# Reshaping a minibinder against a fungal transcription factor

The target, a fungal-specific transcription factor from Leotiomyceta, or possibly one domain of it: MASYISPVLPTGTSVDPRAVAFFDTFYRTSDTPTAHGQYAKLFLPDATLIMASKKAAGFDQILALRQGMWAAVAARSHTVSKIFPFGSDSNEFMLYGTVKYTSKTGQDSSKEWAAHAELVEDASGELKLPFYQVYLDTAAPAS

The starting binder, 68 residues long: QQRRRRRSNLSRAELEELADEFLAGMEAAGVSDSEISDRAIELAVDGEEIFSPEEKEEFREILRRRRQ

Structure prediction before any mutation:
């Protein structure tokens, strides 16, 4: 499967290829309108998701927030500009980029975002998020 | 006329349909109607920024009723 994201990675610090692959799946899944359960399963069962001012704790709340975010949205498309590991061999990252979206009534919008992510292996050895927080650029044009 | 913004203008019937979709999505992921917490309802209601306050209140009421 071709990659979904093409972030710039650092040249002087190693980034685990498994982490890059995880974020590729995460943003592909995030941008898939019907993949609500699949999105929520990328988090640990007791994970924290913070979307700007909204905090969701655990699978049920993450799933509910995810669905609410899609109620009036027809399409979303993330672009990941850079991934910043917190040092070599770190499982903690900052990311930033843009997201374009189209409402169900056809209006387009774009926003800049940054995110703070932690990755861990679950019991089956798969990478999951115990924590993901999105910061939205409130200076984005309103007009 | 005041400033115009893009906002939903959903009928009761359309809000009922969205509630059905939400509950179906929760059930498909293994969360039955009776397991849905008040916090989860608030997150679903607040997840859509373009709902008017009246639409949010109506959607909340529908979800709470259907949870029973």
């Amino acid at each position: 499967m071709a990659s979904y994201i093409s972030p710039v990675l650092p040249t002087g610090t190693s980034v685990d290829p498994r982490a890059v692959a995880f974020f590729d799946t995460f943003y592909r899944t995030s941008d898939t309108p019907t993949a609500h359960g699949q999105y929520a399963k990328l988090f640990l069962p007791d994970a924290t998701l913070i979307m700007a001012s909204k905090k969701a704790a655990g699978f049920d709340q993450i799933l509910a927030l995810r669905q609410g975010m899609w109620a009036a949205v027809a399409a979303r498309s993330h672009t990941v500009s850079k991934i910043f590991p917190f040092g070599s061999d770190s499982n903690e990252f900052m990311l930033y980029g843009t997201v374009k979206y189209t409402s169900k009534t056809g209006q387009d919008s774009s926003k800049e975002w940054a995110a703070h992510a932690e990755l861990v292996e679950d019991a089956s050895g798969e990478l999951k998020l115990p924590f993901y927080q999105v910061y939205l650029d409130t200076a984005a044009p309103a007009s | 006329q005041q400033r115009r913004r893009r906002r939903s203008n959903l009928s009761r019937a359309e809000l009922e349909e969205l509630a059905d979709e939400f509950l179906a999505g929760m059930e498909a992921a293994g969360v039955s109607d009776s397991e849905i917490s008040d916090r989860a309802i608030e997150l679903a209601v607040d997840g859509e920024e373009i709902f008017s306050p009246e639409e949010k209140e109506e959607f909340r009421e529908i979800l709470r009723r259907r949870r029973q």

The site centred on a target helix running from Phe59 to Ala71, bordered by strand residues such as Lys54 and Tyr101 and a loop carrying Ala72. The binder met it with two helices and their adjoining loops. Every structure and every effect on binding described here was computed, not measured. Substitutions always refer to the binder, and each design was built on the best design so far.

## 1. A40S and G47A

In the binder's second helix, Ala40 grazed the target's Asp60, Gln61 and Ala64, while Gly47 brushed Lys54, Gly68 and Met69. The variant was predicted to gain affinity, and both substitutions were carried forward. Ser40 stayed at the margin, but Ala47 settled against Gly68 and Met69. Its methyl group may have filled a small gap and steadied the helix, though neither substitution was tested alone.

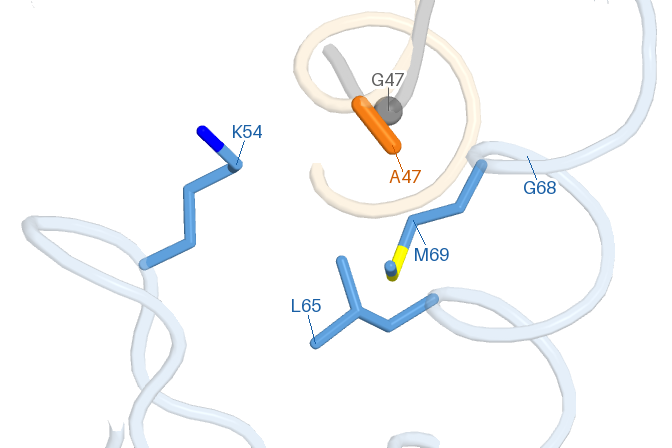
G47A beside target Lys54, Leu65, Gly68 and Met69, with the old side chain gray, the new one orange and target residues blue. Only one of the repeated predictions is pictured each time, with dashes for its possible hydrogen bonds; the discussion ignores those that don't recur across predictions.

## 2. S40Q

Binder Ser40 lay just within reach of the target's Asp60, Gln61 and Ala64. With glutamine, the modelled binder was far looser, and the change was dropped. Gln40 hydrogen-bonded to the Asp60 backbone, but binder Phe22, Ala29 and Val31 each lost contact along the target helix. The longer side chain probably shifted its neighbours out of place.

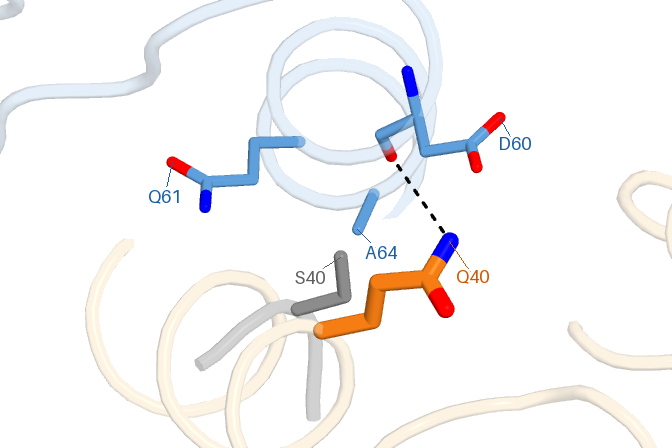
S40Q with target Asp60, Gln61 and Ala64.

## 3. V31I, E35R and I50F

Among the binder's loop residues, Val31 rested on target Phe59 and Asp60, Glu35 skimmed Asp60, and Ile50 leaned on Ala72. The combination was a predicted improvement and became the best design so far. Ile31 kept the same partners, Arg35 formed a salt bridge with Asp60, and Phe50 spread across Ala72, Val73, Tyr101, Ser103 and Gln107. Both the complementary charge and the broader nonpolar surface could have helped.

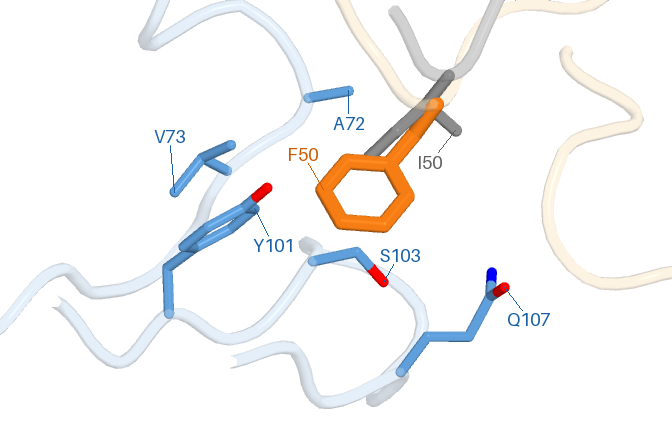
I50F with target Ala72, Val73, Tyr101, Ser103 and Gln107.

## 4. L43Y

Leu43, in the binder's second helix, nestled among target Ala56, Gln61 and Leu65. Predicted binding worsened sharply, so leucine stayed. The variant could not be placed reliably on the target, leaving no new contacts to interpret. A rigid ring with a polar tip may have fitted poorly where leucine had sat.

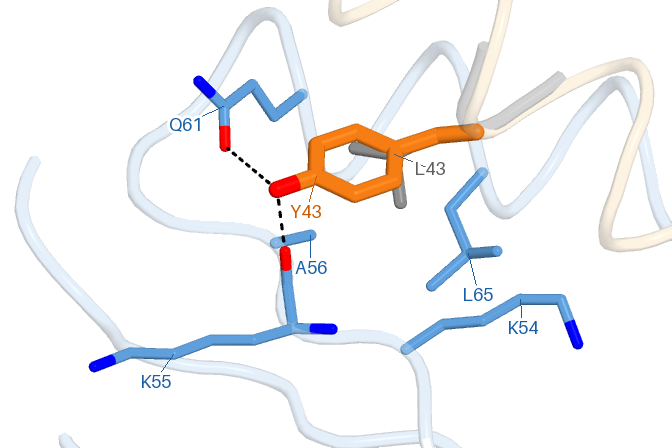
L43Y with target Lys54, Lys55, Ala56, Gln61 and Leu65.

## 5. M26V, L43F and E49W

Binder Met26, in the first helix, covered target Leu63 and Ala64. Leu43 sat against Ala56, Gln61 and Leu65, and the loop residue Glu49 hydrogen-bonded to Tyr101. Under these substitutions, computed affinity fell steeply, and none was kept. Again no trustworthy complex emerged. The result was consistent with position 43 disfavouring rings, although the other substitutions could have contributed.

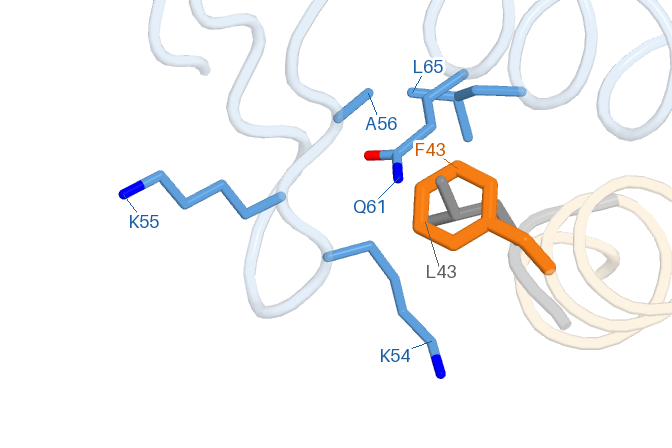
L43F with target Lys54, Lys55, Ala56, Gln61 and Leu65.

## 6. R39S and E49W

From the binder's second helix, Arg39 hydrogen-bonded to the backbone of target Lys55 and lay along Gln61, while Glu49 bonded to Tyr101. The variant was predicted to lose affinity and was set aside. Ser39 only grazed Gln61, and Trp49 turned toward Lys111, Leu136 and Thr138. Those new contacts apparently did not repay the lost hydrogen bonds, but the cost could not be assigned to either substitution.

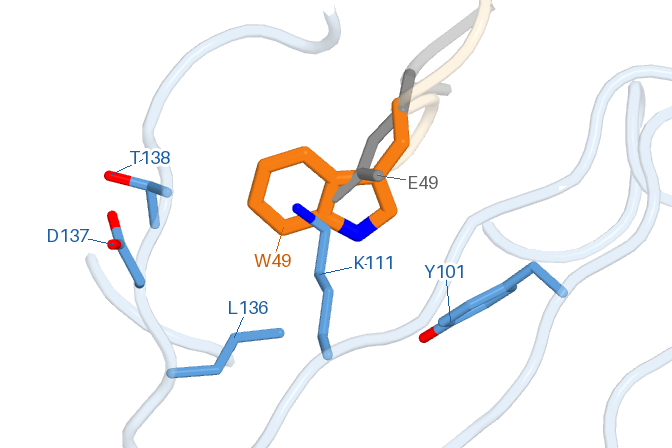
E49W with target Tyr101, Lys111, Leu136, Asp137 and Thr138.

## 7. E49P and F50I

Binder Glu49 engaged target Tyr101, and Phe50 covered the patch from Ala72 to Gln107. The modelled binder was about on par with the best design so far, which stood. Ile50 reached only Ala72 and Ser103, but Pro49 lay against Met69, Val73 and Tyr101. Proline may have taken over some of the nonpolar coverage that the phenyl ring had supplied.

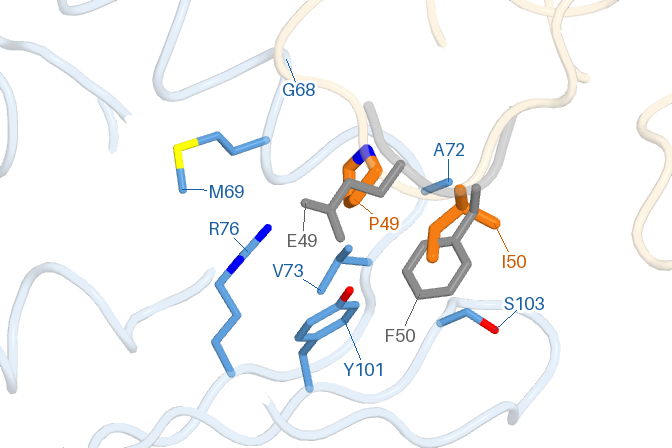
F50I and E49P with target Gly68, Met69, Ala72, Val73, Arg76, Tyr101 and Ser103.

## 8. E21D, M26I and A44T

In the binder's first helix, Glu21 brushed target Gln67 and Lys104, and Met26 covered Leu63 and Ala64. In the second, Ala44 skimmed Ala64 and Gly68. The set was a large predicted setback and was discarded. Its position on the target was too uncertain to reveal contacts. All three new residues favour helices less than those they replaced, which offered one possible explanation.

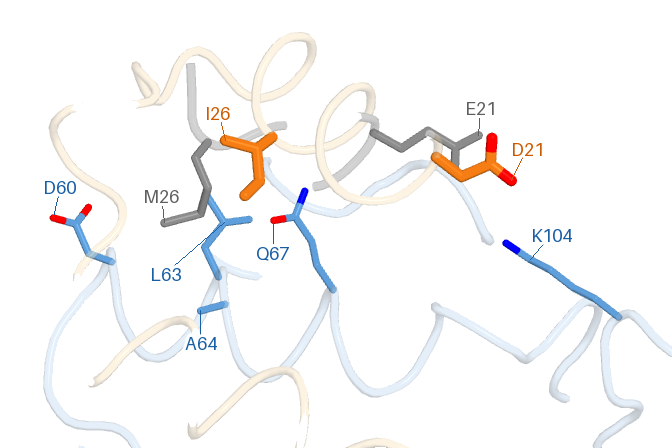
M26I and E21D with target Asp60, Leu63, Ala64, Gln67 and Lys104.

## 9. F22E and E48M

Phe22, in the binder's first helix, lay over target Ala64 and Gln67 and made a backbone hydrogen bond to Gln67. The loop residue Glu48 touched Ala72 and bonded to its backbone. The computed verdict was much worse binding, and neither substitution was retained. Glu22 added a hydrogen bond to Gln67 but left Ala64, while Met48 met Gly68 and Ala71. Putting a charge in place of a nonpolar ring was a plausible cause, though not an isolated one.

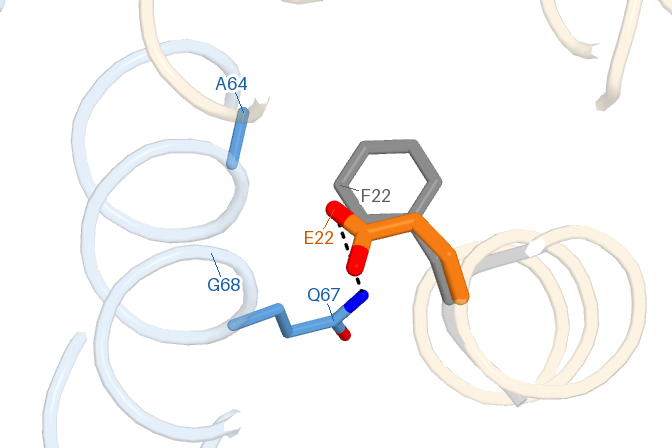
F22E with target Ala64, Gln67 and Gly68.

## 10. F22Y

This design added only a hydroxyl to binder Phe22, the ring over target Ala64 and Gln67. Predicted affinity moved far downward, so phenylalanine remained. Tyr22 kept the same partners and the backbone hydrogen bond, so the contacts did not explain the loss. The hydroxyl may have been crowded or poorly solvated.

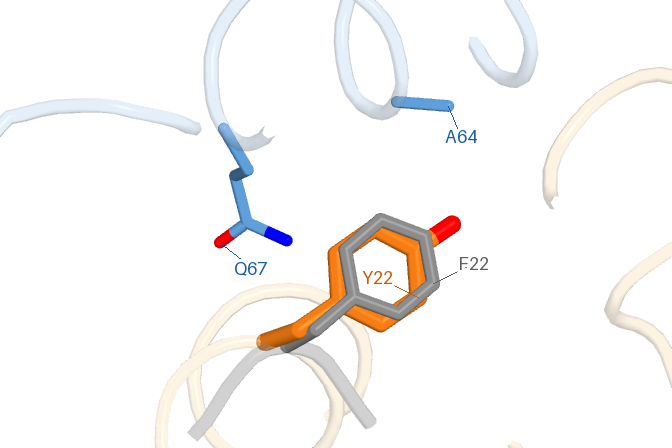
F22Y with target Ala64 and Gln67.

## 11. E48A

Binder Glu48 rested on target Ala72 and hydrogen-bonded to its backbone. The alanine variant was predicted to gain affinity and became the best design so far. Ala48 itself merely brushed Gly68, but its neighbours gained contacts: Ala47 with target Lys54, Phe50 with Ser109, and Phe51 with Ala71. Removing a long, charged side chain probably let this stretch settle closer, outweighing the lost bond.

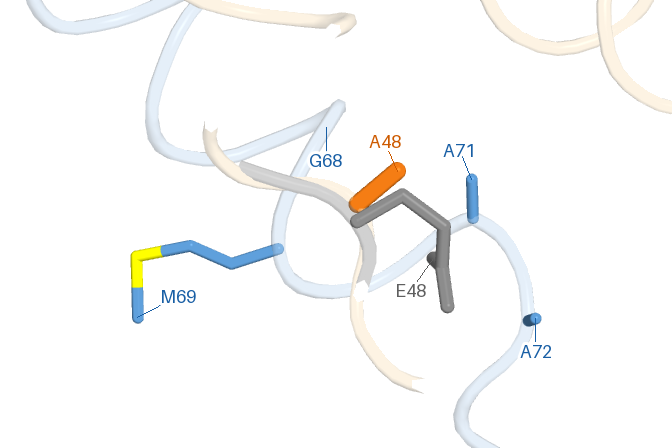
E48A with target Gly68, Met69, Ala71 and Ala72.

## 12. L10Y, M26Q and A29G

Binder Leu10, in a loop, had no lasting target contact. Met26 covered Leu63 and Ala64, and Ala29, further along the first helix, touched Phe59. The modelled binder was roughly as tight as the best design so far and was not adopted. Tyr10 reached Ala72 and Gln26 hydrogen-bonded to Gln67, while Gly29 and Ile31 lost their hold on Phe59. Gains and losses may have cancelled.

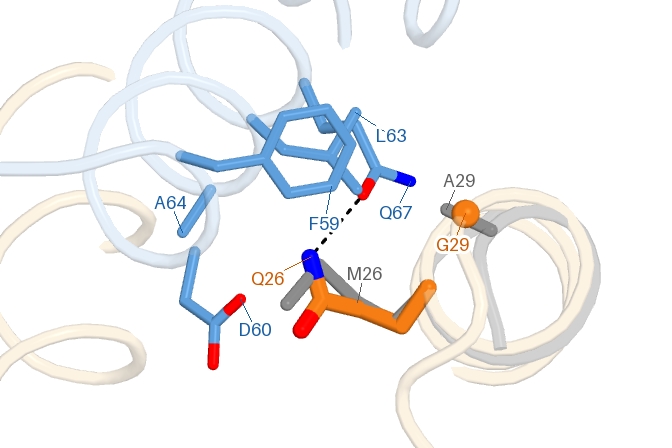
M26Q and A29G with target Phe59, Asp60, Leu63, Ala64 and Gln67.

## 13. M26S and A44L

Binder Met26 lay across target Leu63 and Ala64, and Ala44 sat lightly by Ala64 and Gly68. The pair was a predicted setback and was dropped. Leu44 pressed against Ala64 and Gly68, but Ser26 hardly reached Leu63 or Gln67. Serine may have been too short to replace methionine's packing or glutamine's hydrogen bonding, or leucine may have crowded the interface.

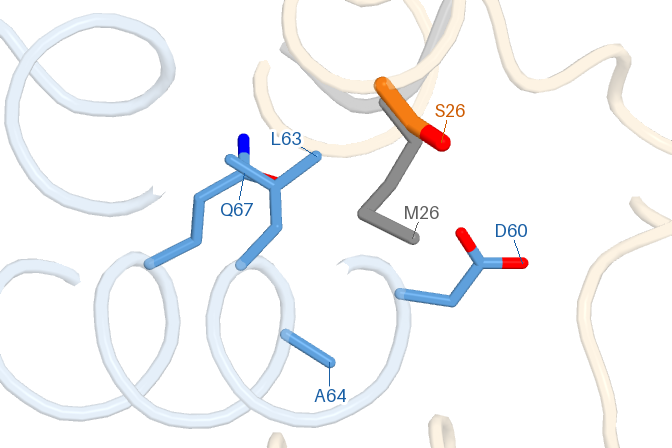
M26S with target Asp60, Leu63, Ala64 and Gln67.

## 14. L18F

Leu18, in the binder's first helix, touched target Ala71. Predicted binding held steady, and leucine stayed. Phe18 extended to Ala72 and Lys104, while binder Ala47 lost contact with Gly68. This position seemed to have room for a ring without rewarding it.

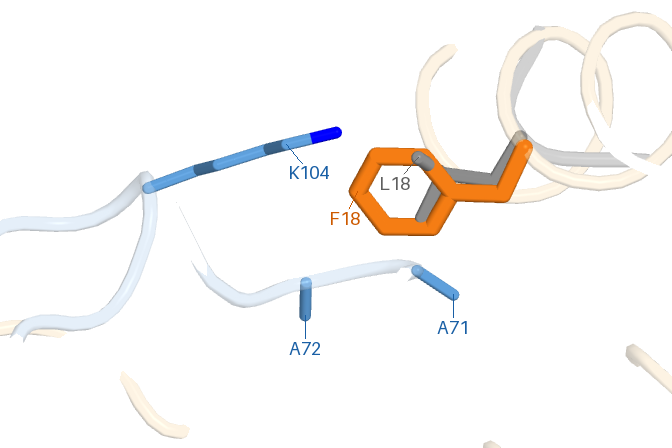
L18F with target Ala71, Ala72 and Lys104.

## 15. R6G, L10Y and M26Q

The binder's loop residue Arg6 skimmed target Thr105 and Gln107, Leu10 had no regular partner, and Met26 covered Leu63 and Ala64. Under these substitutions, computed affinity hardly moved, and none was carried forward. Gly6 made no lasting contact, Tyr10 met Ala72 and Thr105, and Gln26 again bonded to Gln67. Binder Ile31, Leu43 and Phe51 each lost some packing, perhaps offsetting the additions.

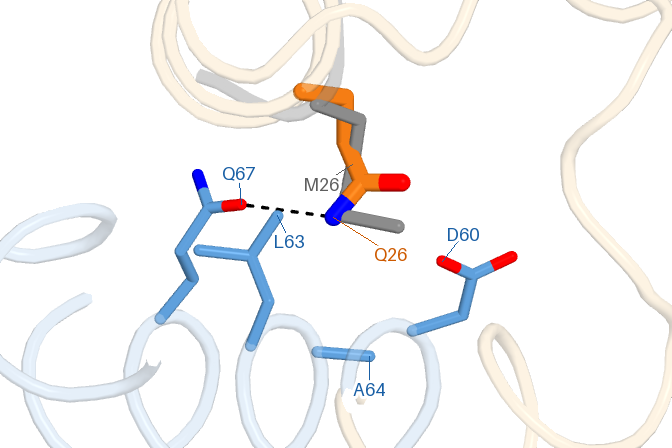
M26Q with target Asp60, Leu63, Ala64 and Gln67.

## 16. F22A, I31V and L43M

Binder Phe22 lay over target Ala64 and Gln67, Ile31 against Phe59 and Asp60, and Leu43 among Ala56, Gln61 and Leu65. The variant was predicted to lose much affinity and was discarded. Val31 added Leu63, and Met43 found Lys55, Ala56, Ala64 and Leu65, but Ala22 scarcely reached Gln67. Losing the ring was a likely cause, given the other results at position 22, although Met43 and Val31 could not be ruled out.

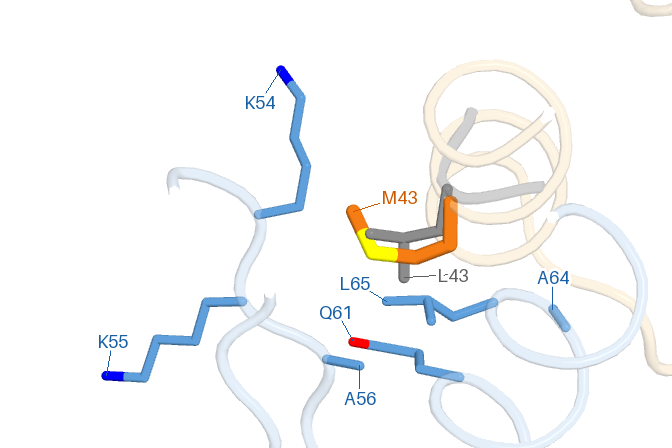
L43M with target Lys54, Lys55, Ala56, Gln61, Ala64 and Leu65.

## 17. L10F, L18Y and E49D

Binder Leu10 lacked a stable partner, Leu18 touched target Ala71, and Glu49 now lay by Val73 and Tyr101, forming a salt bridge with Lys111. The modelled binder was about level with the best design so far, which remained unchanged. Phe10 reached Ala72 and Thr105, Tyr18 added Ala72 and Lys104, and Asp49 paired with Arg76 instead. Swapping one salt bridge for another and adding peripheral rings apparently brought no net benefit.

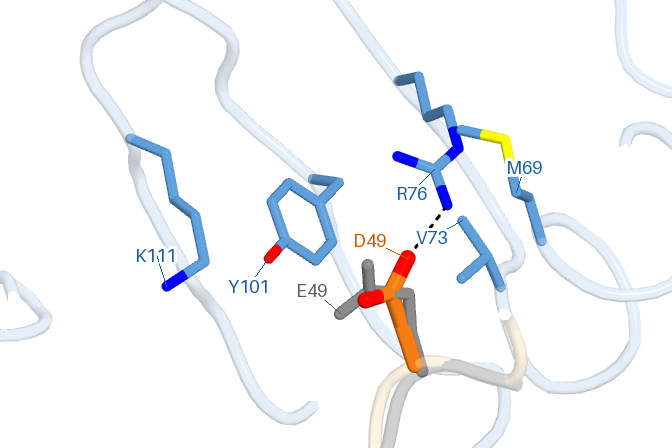
E49D with target Met69, Val73, Arg76, Tyr101 and Lys111.

## The resulting binder

Design 11 was the best overall, combining V31I, E35R, A40S, G47A, E48A and I50F: QQRRRRRSNLSRAELEELADEFLAGMEAAGISDSRISDRSIELAVDAAEFFSPEEKEEFREILRRRRQ

It was predicted to bind far better than the starting binder, with a confidently modelled interface.

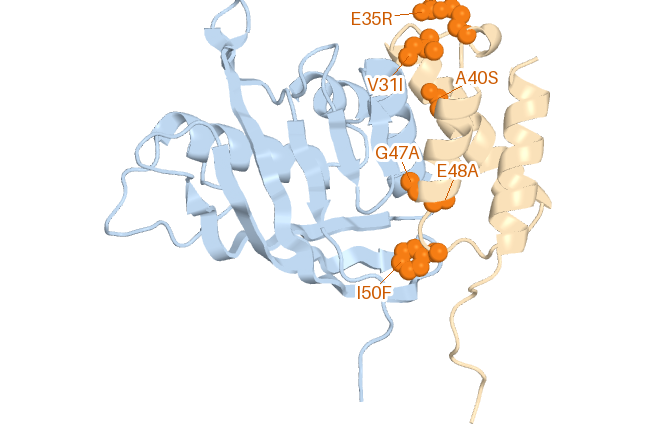
The final complex, with the target pale blue, the binder pale orange and side chains that differ from the start as orange spheres.

## What this target wants

The predictions favoured closely fitted nonpolar side chains along the target helix: binder Phe22 over Ala64 and Gln67, and Leu43 among Ala56, Gln61 and Leu65. Tyrosine alone at either position caused a large predicted loss, and every design that altered them fared much worse. Met26, Ala29 and Ile31 extended this surface toward target Phe59 and Leu63. Glutamine at 26 was tolerated in combinations, whereas designs with valine, isoleucine or serine there fared poorly.

Small residues were favoured at binder positions 40, 47 and 48, close to the target helix. Phe50 covered the patch around target Val73 and Tyr101, though proline at 49 with isoleucine at 50 did about as well. Polar contacts came from binder Arg39 to the target's Lys55 backbone and from Glu49 to Lys111. Arg35 arrived in a favourable combination, but its salt bridge to Asp60 was not among the final model's main contacts.

The predictions argued against rings at 43, a long side chain at 40 and replacing Phe22, and offered little reward for rings at 10 or 18. They favoured preserving the fit of neighbouring residues over adding a hydrogen bond that disturbed it.